The site on this UPF0033 domain-containing protein from Pseudomonadota poses a problem of mixed chemistry. Its loops present acids, serines and glycine backbone with only a few nonpolar side chains, while its strands carry both positive and negative charges. A binder must replace the water around these polar groups with suitable partners, and it has little hydrophobic surface to draw on.

The target sequence is: MSDNEQDISVIGSSCPVPLIKLSQAVAEMAQGETLTITGDDPIFEVGVRDFCEANGHEILDVKVHAGGRIEIHIKV

The starting binder is an antibody Fv: VH: DVQLQESGPSLVKPSQTLSLTCSVTGDSITRRAWSWIRKFPGNRLEYMGYVNFSGETNYNPSLKSRISITRDTSKNQYYLDLNSVTTEDTATYYCANGRLKYWGQGTLVTVSA VL: DIVLTQSPATLSVTPGNSVSLSCRASQSVGKDLHWYQQKSHESPRLLIKAASTLDSGIPSRFSGSGSGTDFTLSINSVETEDFGMYFCQQDSGPTATFGGGTKLEIK

This is the structural model for those sequences.
């Protein structure tokens, strides 16, 4: 359908920056489109999960990388 | 800016435990993950493992039974313990942040009888 | 383990000329491939992150390209301070690995 897939990195950023960038990206996306966001903040994964639950987005995958970098794939 | 500095003995005997400290300034160790890396003679680099923001660890499988990474948040330090060392563990040991952007200066540890 | 194979092992170049260094991964690492420089008696210095993103403060004569399994570090107009070791590093999974390095030396 749409090929508006985004790949956002917030590595090195602390709350609230990761969720602000996620919210800005999602605001420009159509339902059913996907995005990947990557971060390393202590509350990054919990924050993204809470955002998706509150807004009805689906988490498709969570990957853990060396050094604790967390990659989350989301369907809007 | 984040700064890291390794400390510990420069000489360890075979079968003993190699113990190193990384002192971190410019950030709290509870806010990020922190790694240990070593460089063997001959320029081969090996990622050893990390401790994350909550104190959970992930170790290189090649070291899993011998390695322990711990931290003391009140001292803003994290530690490497490598058990049962042999001469093949002789290397320069580095601490680094999780992104491997900020590195300590490295400390040479020689394992010799 | 994901093996990173760097070639050539040694690259001799006259300052002012351009070079390219290769890193090949034994399986796809996507764009999770990073480049480091290490000079004698120094710690590794991050040059390129995520295959092609120049780290802050790194001269623009450095660039990176590739994805999946084949990656290249390019240096346009090599300067004398560029001589030393270059390593690629992947972190597509929870255990990072490094390439064996390319030594860049004066011809």
């Amino acid at each position: 359908m749409s090929d508006n897939e985004q790949d956002i990195s917030v590595i090195g950023s602390s709350c609230p920056v990761p969720l602000i960038k996620l919210s800005q990206a999602v605001a420009e996306m159509a339902q059913g489109e996907t995005l990947t966001i990557t971060g390393d903040d202590p509350i990054f994964e919990v924050g993204v999960r809470d955002f998706c639950e509150a807004n009805g987005h689906e988490i498709l995958d969570v990957k853990v990388h060396a050094g604790g970098r967390i990659e989350i794939h989301i369907k809007v | 800016d984040v700064q890291l500095q390794e400390s510990g003995p420069s000489l360890v005997k075979p079968s003993q435990t190699l113990s190193l400290t990384c002192s971190v300034t410019g950030d709290s160790i509870t806010r990020r993950a922190w790694s240990w890396i070593r460089k063997f003679p001959g320029n081969r680099l090996e990622y050893m493992g990390y401790v994350n923001f909550s104190g959970e660890t992930n170790y290189n499988p090649s070291l899993k039974s011998r390695i322990s990474i711990t931290r003391d948040t009140s001292k803003n330090q994290y530690y490497l313990d490598l058990n049962s060392v042999t001469t093949e563990d002789t290397a320069t040991y580095y601490c680094a942040n999780g992104r491997l952007k900020y590195w300590g200066q490295g400390t040479l540890v020689t394992v010799s009888a | 383990d994901i093996v990173l194979t760097q070639s050539p092992a040694t690259l001799s170049v006259t300052p002012g000329n351009s070079v390219s260094l290769s890193c090949r991964a034994s399986q796809s690492v996507g764009k999770d491939l990073h480049w480091y420089q290490q000079k004698s008696h120094e710690s590794p210095r991050l040059l390129i992150k995520a295959a092609s993103t120049l780290d802050s403060g790194i001269p623009s004569r450095f660039s990176g390209s590739g994805s999946g399994t084949d990656f290249t570090l390019s240096i346009n107009s090599v300067e004398t301070e560029d001589f030393g070791m270059y390593f690629c590093q992947q972190d597509s999974g929870p255990t990072a690995t490094f390439g064996g390095g390319t030594k860049l030396e004066i011809k």

Structures and outcomes here are all computed, so each verdict comes from a prediction and not from an experiment. Binder residues are marked heavy or light, and all others belong to the target. Numbering runs sequentially along each chain and follows no antibody scheme.

In the starting model, heavy R31 and heavy R32 hydrogen-bond to S14, and the latter also pairs with D41. Heavy F53 rests on P42, heavy R99 on I11, and heavy Y50 on the loop from A66 to G68. Light D32 and light D91 form salt bridges with R69.

## Step 1: heavy 52 and 99

Swapping N to D at heavy position 52 and R to A at heavy position 99 is expected to help greatly. Heavy 52 has no steady target contact in either form, and heavy A99, in CDR-H3, packs against I11 as the arginine does. The binder shifts: heavy R31 gains a salt bridge with D41, while heavy Y47 leaves A66 and G67. Removing a long cation near R69 may ease the fit, but the two effects are not separated. Both swaps are kept.

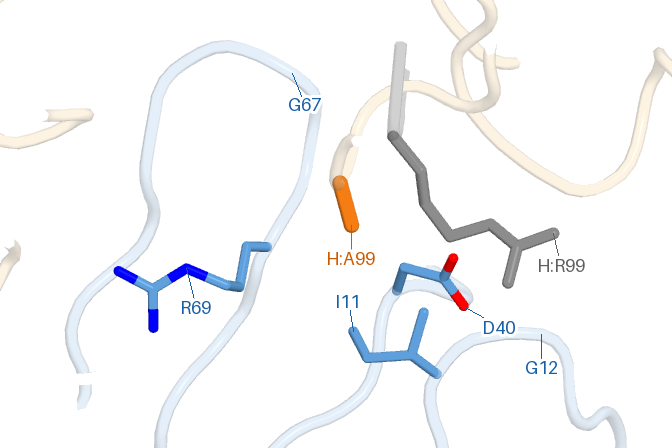
R to A at heavy position 99 near I11, D40 and R69, with the old side chain gray, the new one orange and target residues blue. In every panel, a dashed line is a polar contact in that particular model; the discussion ignores those that don't recur across predictions.

## Step 2: heavy 101

A swap of K to Y at heavy position 101 is expected to help. Both side chains lie against I11 from CDR-H3, and the aromatic ring plausibly covers this nonpolar residue better than a flexible, charged lysine. Light T53 loses its packing against D7, but the tyrosine is carried forward.

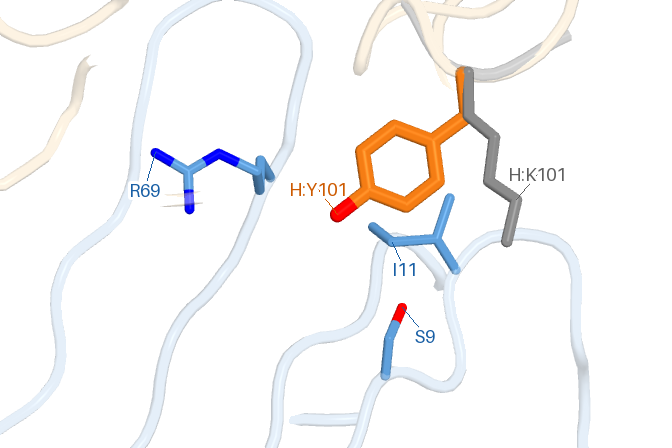
K to Y at heavy position 101, with S9, I11 and R69.

## Step 3: light 91

Changing D to E at light position 91 is expected to hurt badly. Either acid in this CDR-L3 position contacts H65 and pairs with R69, but with glutamate present, light D32 loses its hydrogen bond and packing with H65. The extra methylene may disturb a closely spaced polar network. The aspartate stays.

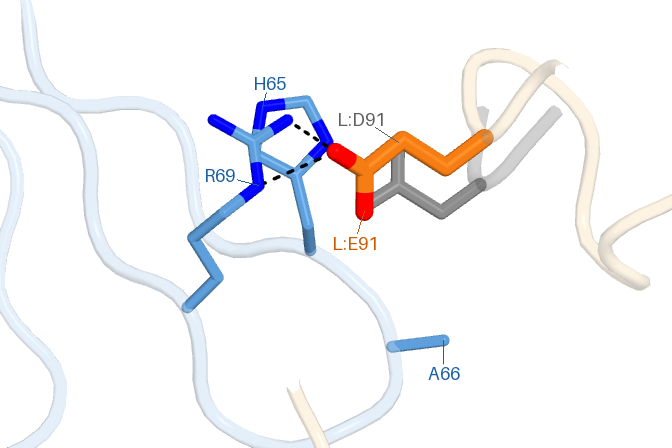
D to E at light position 91, with H65, A66 and R69.

## Step 4: heavy 32

R to K at heavy position 32, in CDR-H1, is expected to hurt. Lysine preserves the salt bridge with D40 and the hydrogen bond to the S13 backbone, and it touches D41, but it gives up G12 and the bond to S14. Arginine's branched guanidinium apparently serves more partners at once than a single amine can, and it is retained.

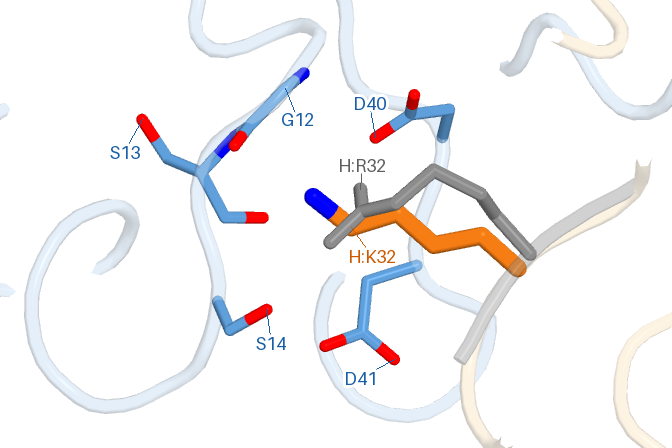
R to K at heavy position 32, with G12, S13, S14, D40 and D41.

## Step 5: heavy 31 and 53

Together, R to W at heavy position 31 and F to W at heavy position 53 are expected to hurt greatly. Heavy 31 moves from S14 to P42, which heavy 53 contacts before and after. Hydrogen bonds from light D32 to H65 and light T53 to D7 disappear. Two bulky rings around one proline may unsettle the wider interface. Neither is adopted.

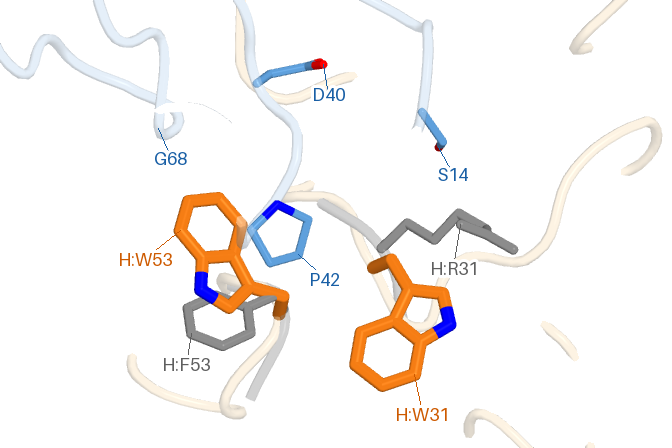
R to W at heavy position 31 and F to W at heavy position 53, with S14, D40 and P42.

## Step 6: heavy 27 and 31

D to N at heavy position 27, with R to S at heavy position 31, is expected to hurt severely. Heavy 27 loses a faint contact with G12, and heavy 31 trades its packing against S14 for glancing contacts with D40, D41 and P42. Although heavy R32 gains a salt bridge with D41, the light chain loses bonds to H65 and D7. Serine may be too short to stand in for arginine, though either swap could contribute. The pair is dropped.

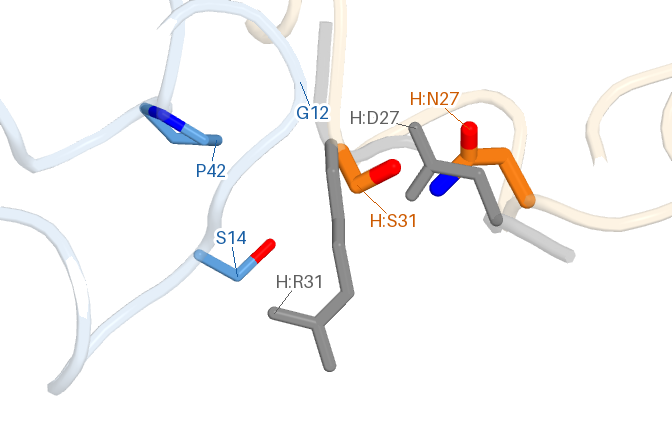
D to N at heavy position 27 and R to S at heavy position 31, with G12, S14 and P42.

## Step 7: heavy 50

On its own, Y to Q at heavy position 50 is expected to hurt greatly. The CDR-H2 tyrosine lies against A66 and G67, whereas glutamine holds no steady contact and the binder sits in a different orientation. A flat ring seems suited to a loop with so little side chain to grip, and the tyrosine remains.

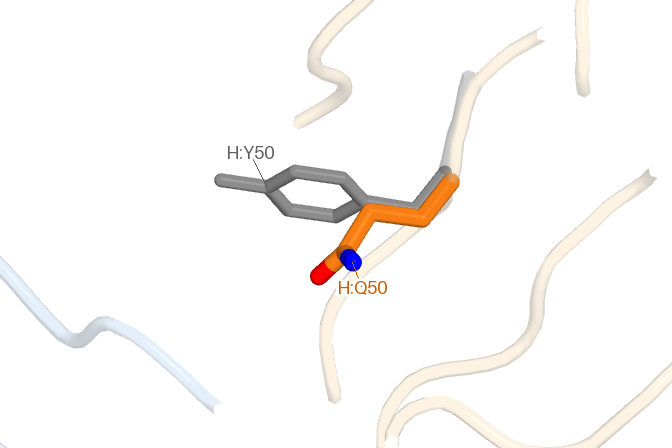
Y to Q at heavy position 50, with the old binder laid onto the new pose and no target residue near enough to draw.

## Step 8: heavy 99

Swapping A to N at heavy position 99 is expected to hurt badly. Alanine fits against I11 and R69, while asparagine only grazes I11 and D40. The binder shifts, and heavy R32 loses its packing with G12 and D40 and its bond to S13. This position appears to prefer a small nonpolar group, so the best design so far keeps alanine.

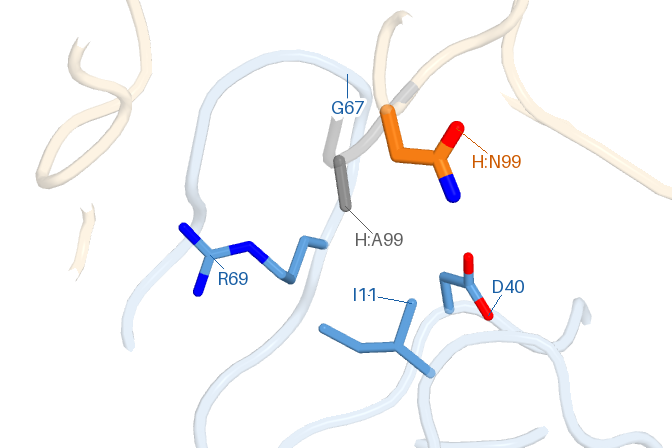
A to N at heavy position 99, with I11, D40, G67 and R69.

## Step 9: heavy 31 and 98

The combination of R to G at heavy position 31 and G to T at heavy position 98 is expected to hurt greatly. Heavy 31 leaves S14, while heavy 98 goes from brushing A66 and G67 to packing against D40, G67 and G68. Heavy R32 loses its bond to S13, and light D32 lets go of H65. The added packing seems not to repay these losses, and both swaps are discarded.

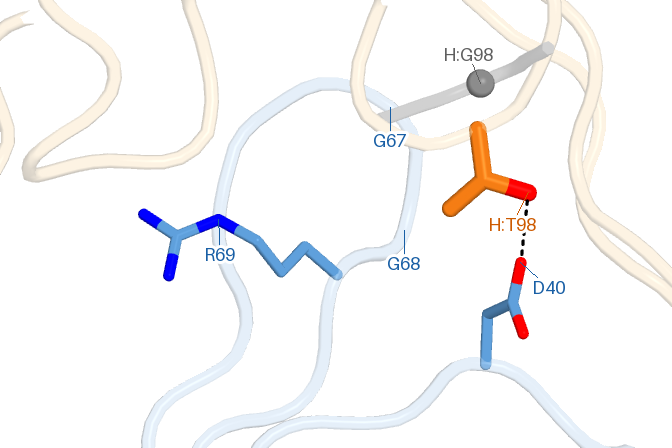
G to T at heavy position 98, with D40, G67, G68 and R69.

## Step 10: heavy 50 and light 34

Y to I at heavy position 50 and H to E at light position 34 are expected to hurt severely. They remove the ring against A66 and G67 and a histidine that hydrogen-bonds to R69. An acid might seem a natural partner for R69, but the variant cannot be placed reliably on the target, so its contacts are unknown. Neither swap is kept.

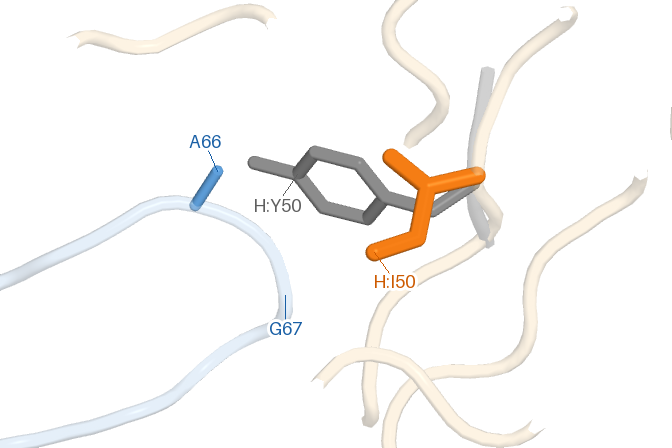
Y to I at heavy position 50, with A66 and G67.

## Step 11: light 91

A change of D to I at light position 91 is expected to hurt greatly. Aspartate contacts H65 and pairs with R69, whereas the isoleucine variant has no dependable binding geometry. A likely cause is that a hydrocarbon cannot replace the salt bridge. The acid is retained.

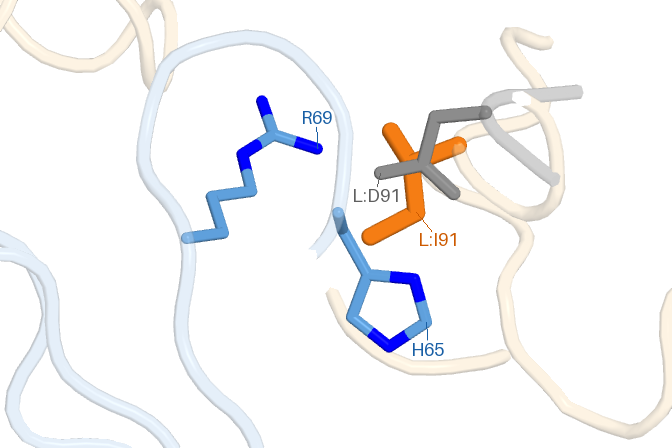
D to I at light position 91, with H65 and R69.

## Step 12: heavy 29 and light 92

Together, I to V at heavy position 29 and S to D at light position 92 are expected to help. Heavy 29 makes no steady target contact either way. At light 92, a serine that skims H65 gives way to an aspartate paired with K63. That salt bridge is the more visible explanation, although neither swap is tested alone. Both enter the best design so far.

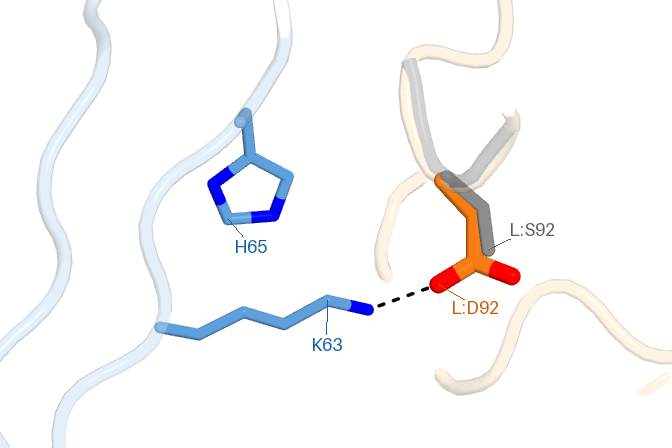
S to D at light position 92, with K63 and H65.

## Step 13: heavy 32 and 98

R to S at heavy position 32, with G to R at heavy position 98, is expected to hurt badly. Serine keeps none of the contacts with G12, S13, S14 and D40. The binder takes a different pose, in which heavy 98 leaves the edge of G67 to bond to the V62 backbone and lie against V64. The new arginine evidently does not replace the old one, and the pair is set aside.

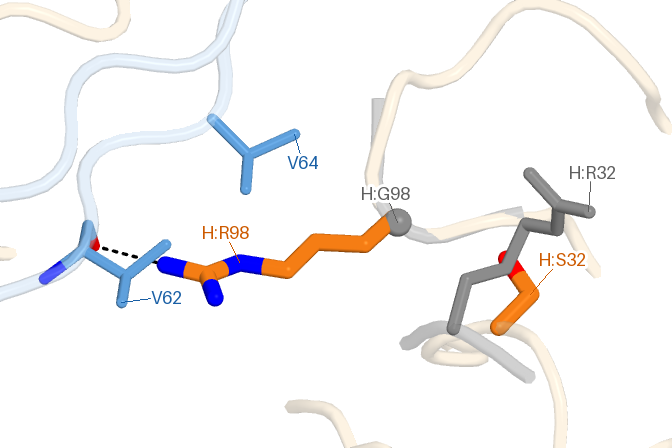
R to S at heavy position 32 and G to R at heavy position 98, with V62 and V64 and the old binder laid onto the new pose.

## Step 14: heavy 32 and 33

Swapping R to S at heavy position 32 and A to F at heavy position 33 is expected to hurt greatly. Phenylalanine extends the alanine's contact with G67 to G68. However, the arginine's network shrinks to a hydrogen bond with D40, and heavy R31 loses its bond to S14. The polar losses probably outweigh the wider packing. Neither swap is carried forward.

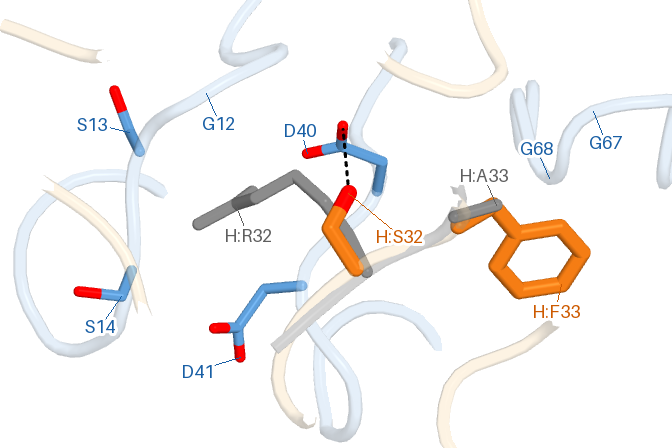
R to S at heavy position 32 and A to F at heavy position 33, with S14, D40, G67 and G68.

## Step 15: heavy 33 and 98

A to Y at heavy position 33 and G to A at heavy position 98 are jointly expected to hurt severely. Heavy A33 sits against G67, and heavy G98 just reaches it. Added bulk may crowd this loop, but the variant's placement is too uncertain to show that. The small residues stay.

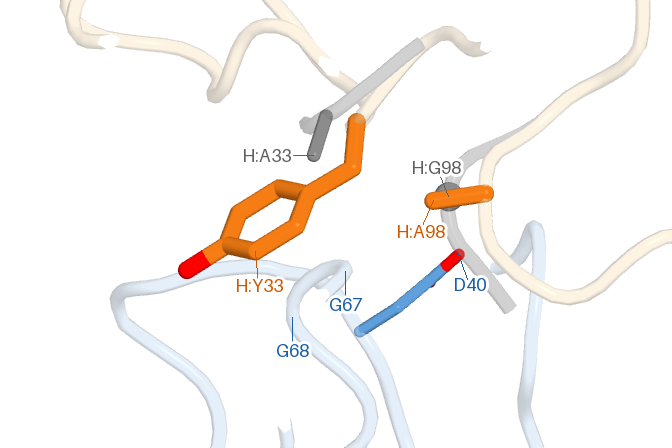
A to Y at heavy position 33 and G to A at heavy position 98, laid onto the earlier design's pose beside D40, G67 and G68.

## Step 16: heavy 31 and 97

Pairing R to I at heavy position 31 with N to L at heavy position 97 is expected to hurt greatly. In the best design so far, heavy R31 bonds to S14 and pairs with D41, while isoleucine only rests on P42. Heavy 97 makes marginal contact in both forms. Bonds from heavy Y102 to the I11 backbone and light D32 to H65 also go. Lost polar contacts are a plausible cause, and both swaps are dropped.

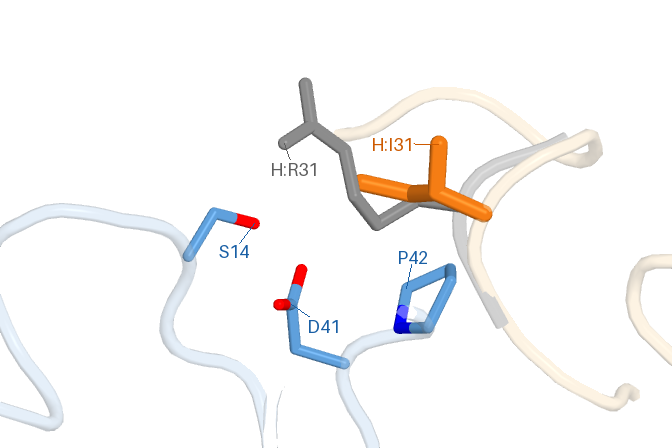
R to I at heavy position 31, with S14, D41 and P42.

## Step 17: heavy 32

R to N at heavy position 32 is expected to hurt badly. Asparagine hardly reaches D40 and misses G12, S13 and S14, and neighboring heavy R31 loses S14 and D41. Set against the milder cost of lysine, this suggests that length and positive charge matter here. Arginine remains.

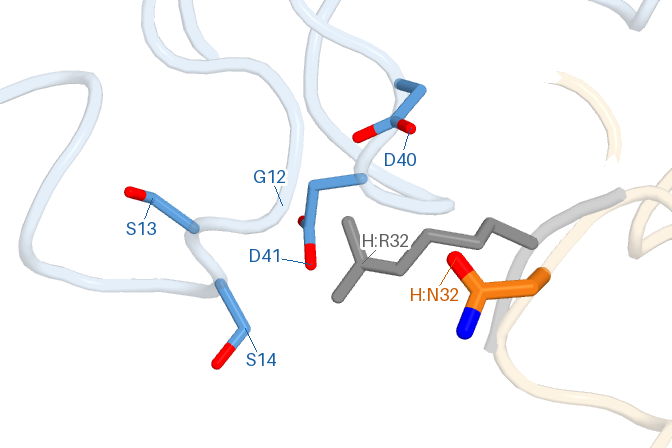
R to N at heavy position 32, with G12, S13, S14, D40 and D41.

## Step 18: light 91 and 92

Changing D to Y at light position 91 and D to W at light position 92 is expected to hurt greatly. The acids pair with R69 and K63, respectively, and with aromatics in their place no reliable complex emerges. Lost charge, added bulk or both may be responsible. Both aspartates are kept.

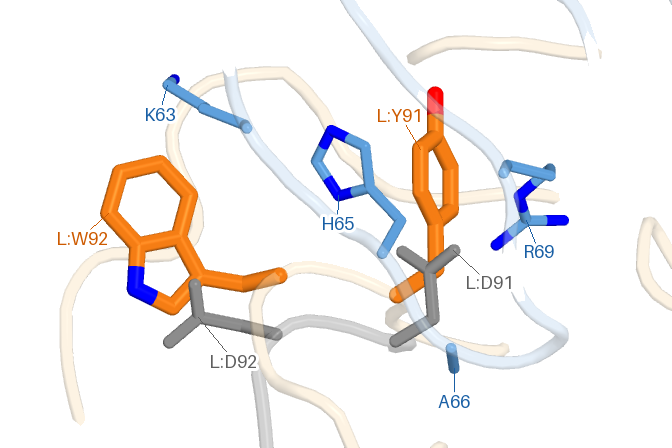
D to Y at light position 91 and D to W at light position 92, with K63, H65 and R69.

## The resulting design

The best design overall comes from step 12: VH: DVQLQESGPSLVKPSQTLSLTCSVTGDSVTRRAWSWIRKFPGNRLEYMGYVDFSGETNYNPSLKSRISITRDTSKNQYYLDLNSVTTEDTATYYCANGALYYWGQGTLVTVSA VL: DIVLTQSPATLSVTPGNSVSLSCRASQSVGKDLHWYQQKSHESPRLLIKAASTLDSGIPSRFSGSGSGTDFTLSINSVETEDFGMYFCQQDDGPTATFGGGTKLEIK

It carries heavy V29, D52, A99 and Y101, along with light D92. Together these swaps are expected to help greatly relative to the start, although confidence in the predicted interface is only moderate.

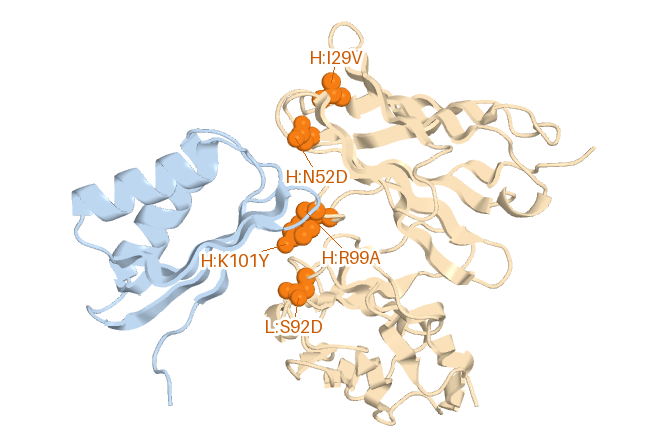
The final complex, with the target pale blue, the binder pale orange and side chains that differ from the start as orange spheres.

## What the target wants

The predictions favor long cations against the target's acidic and serine-bearing loops. Arginine at heavy 32 is the clearest case, linking D40 to S13 and S14. Arginine also appears preferred at heavy 31, facing S14 and D41, though it is only ever replaced alongside another swap. Against the basic patch, the predictions favor short acids: aspartate at light 91 for R69 and probably at light 92 for K63, with light D32 contacting both.

For packing, they favor tyrosine at heavy 50 against A66 and G67, and alanine at heavy 99 with tyrosine at heavy 101 against I11. Paired swaps suggest keeping heavy 33 and 98 small beside G67. The changes to avoid are adding bulk there, trading charged contacts for hydrophobic ones, and assuming that equal charge is enough, since both lysine at heavy 32 and glutamate at light 91 are expected to hurt.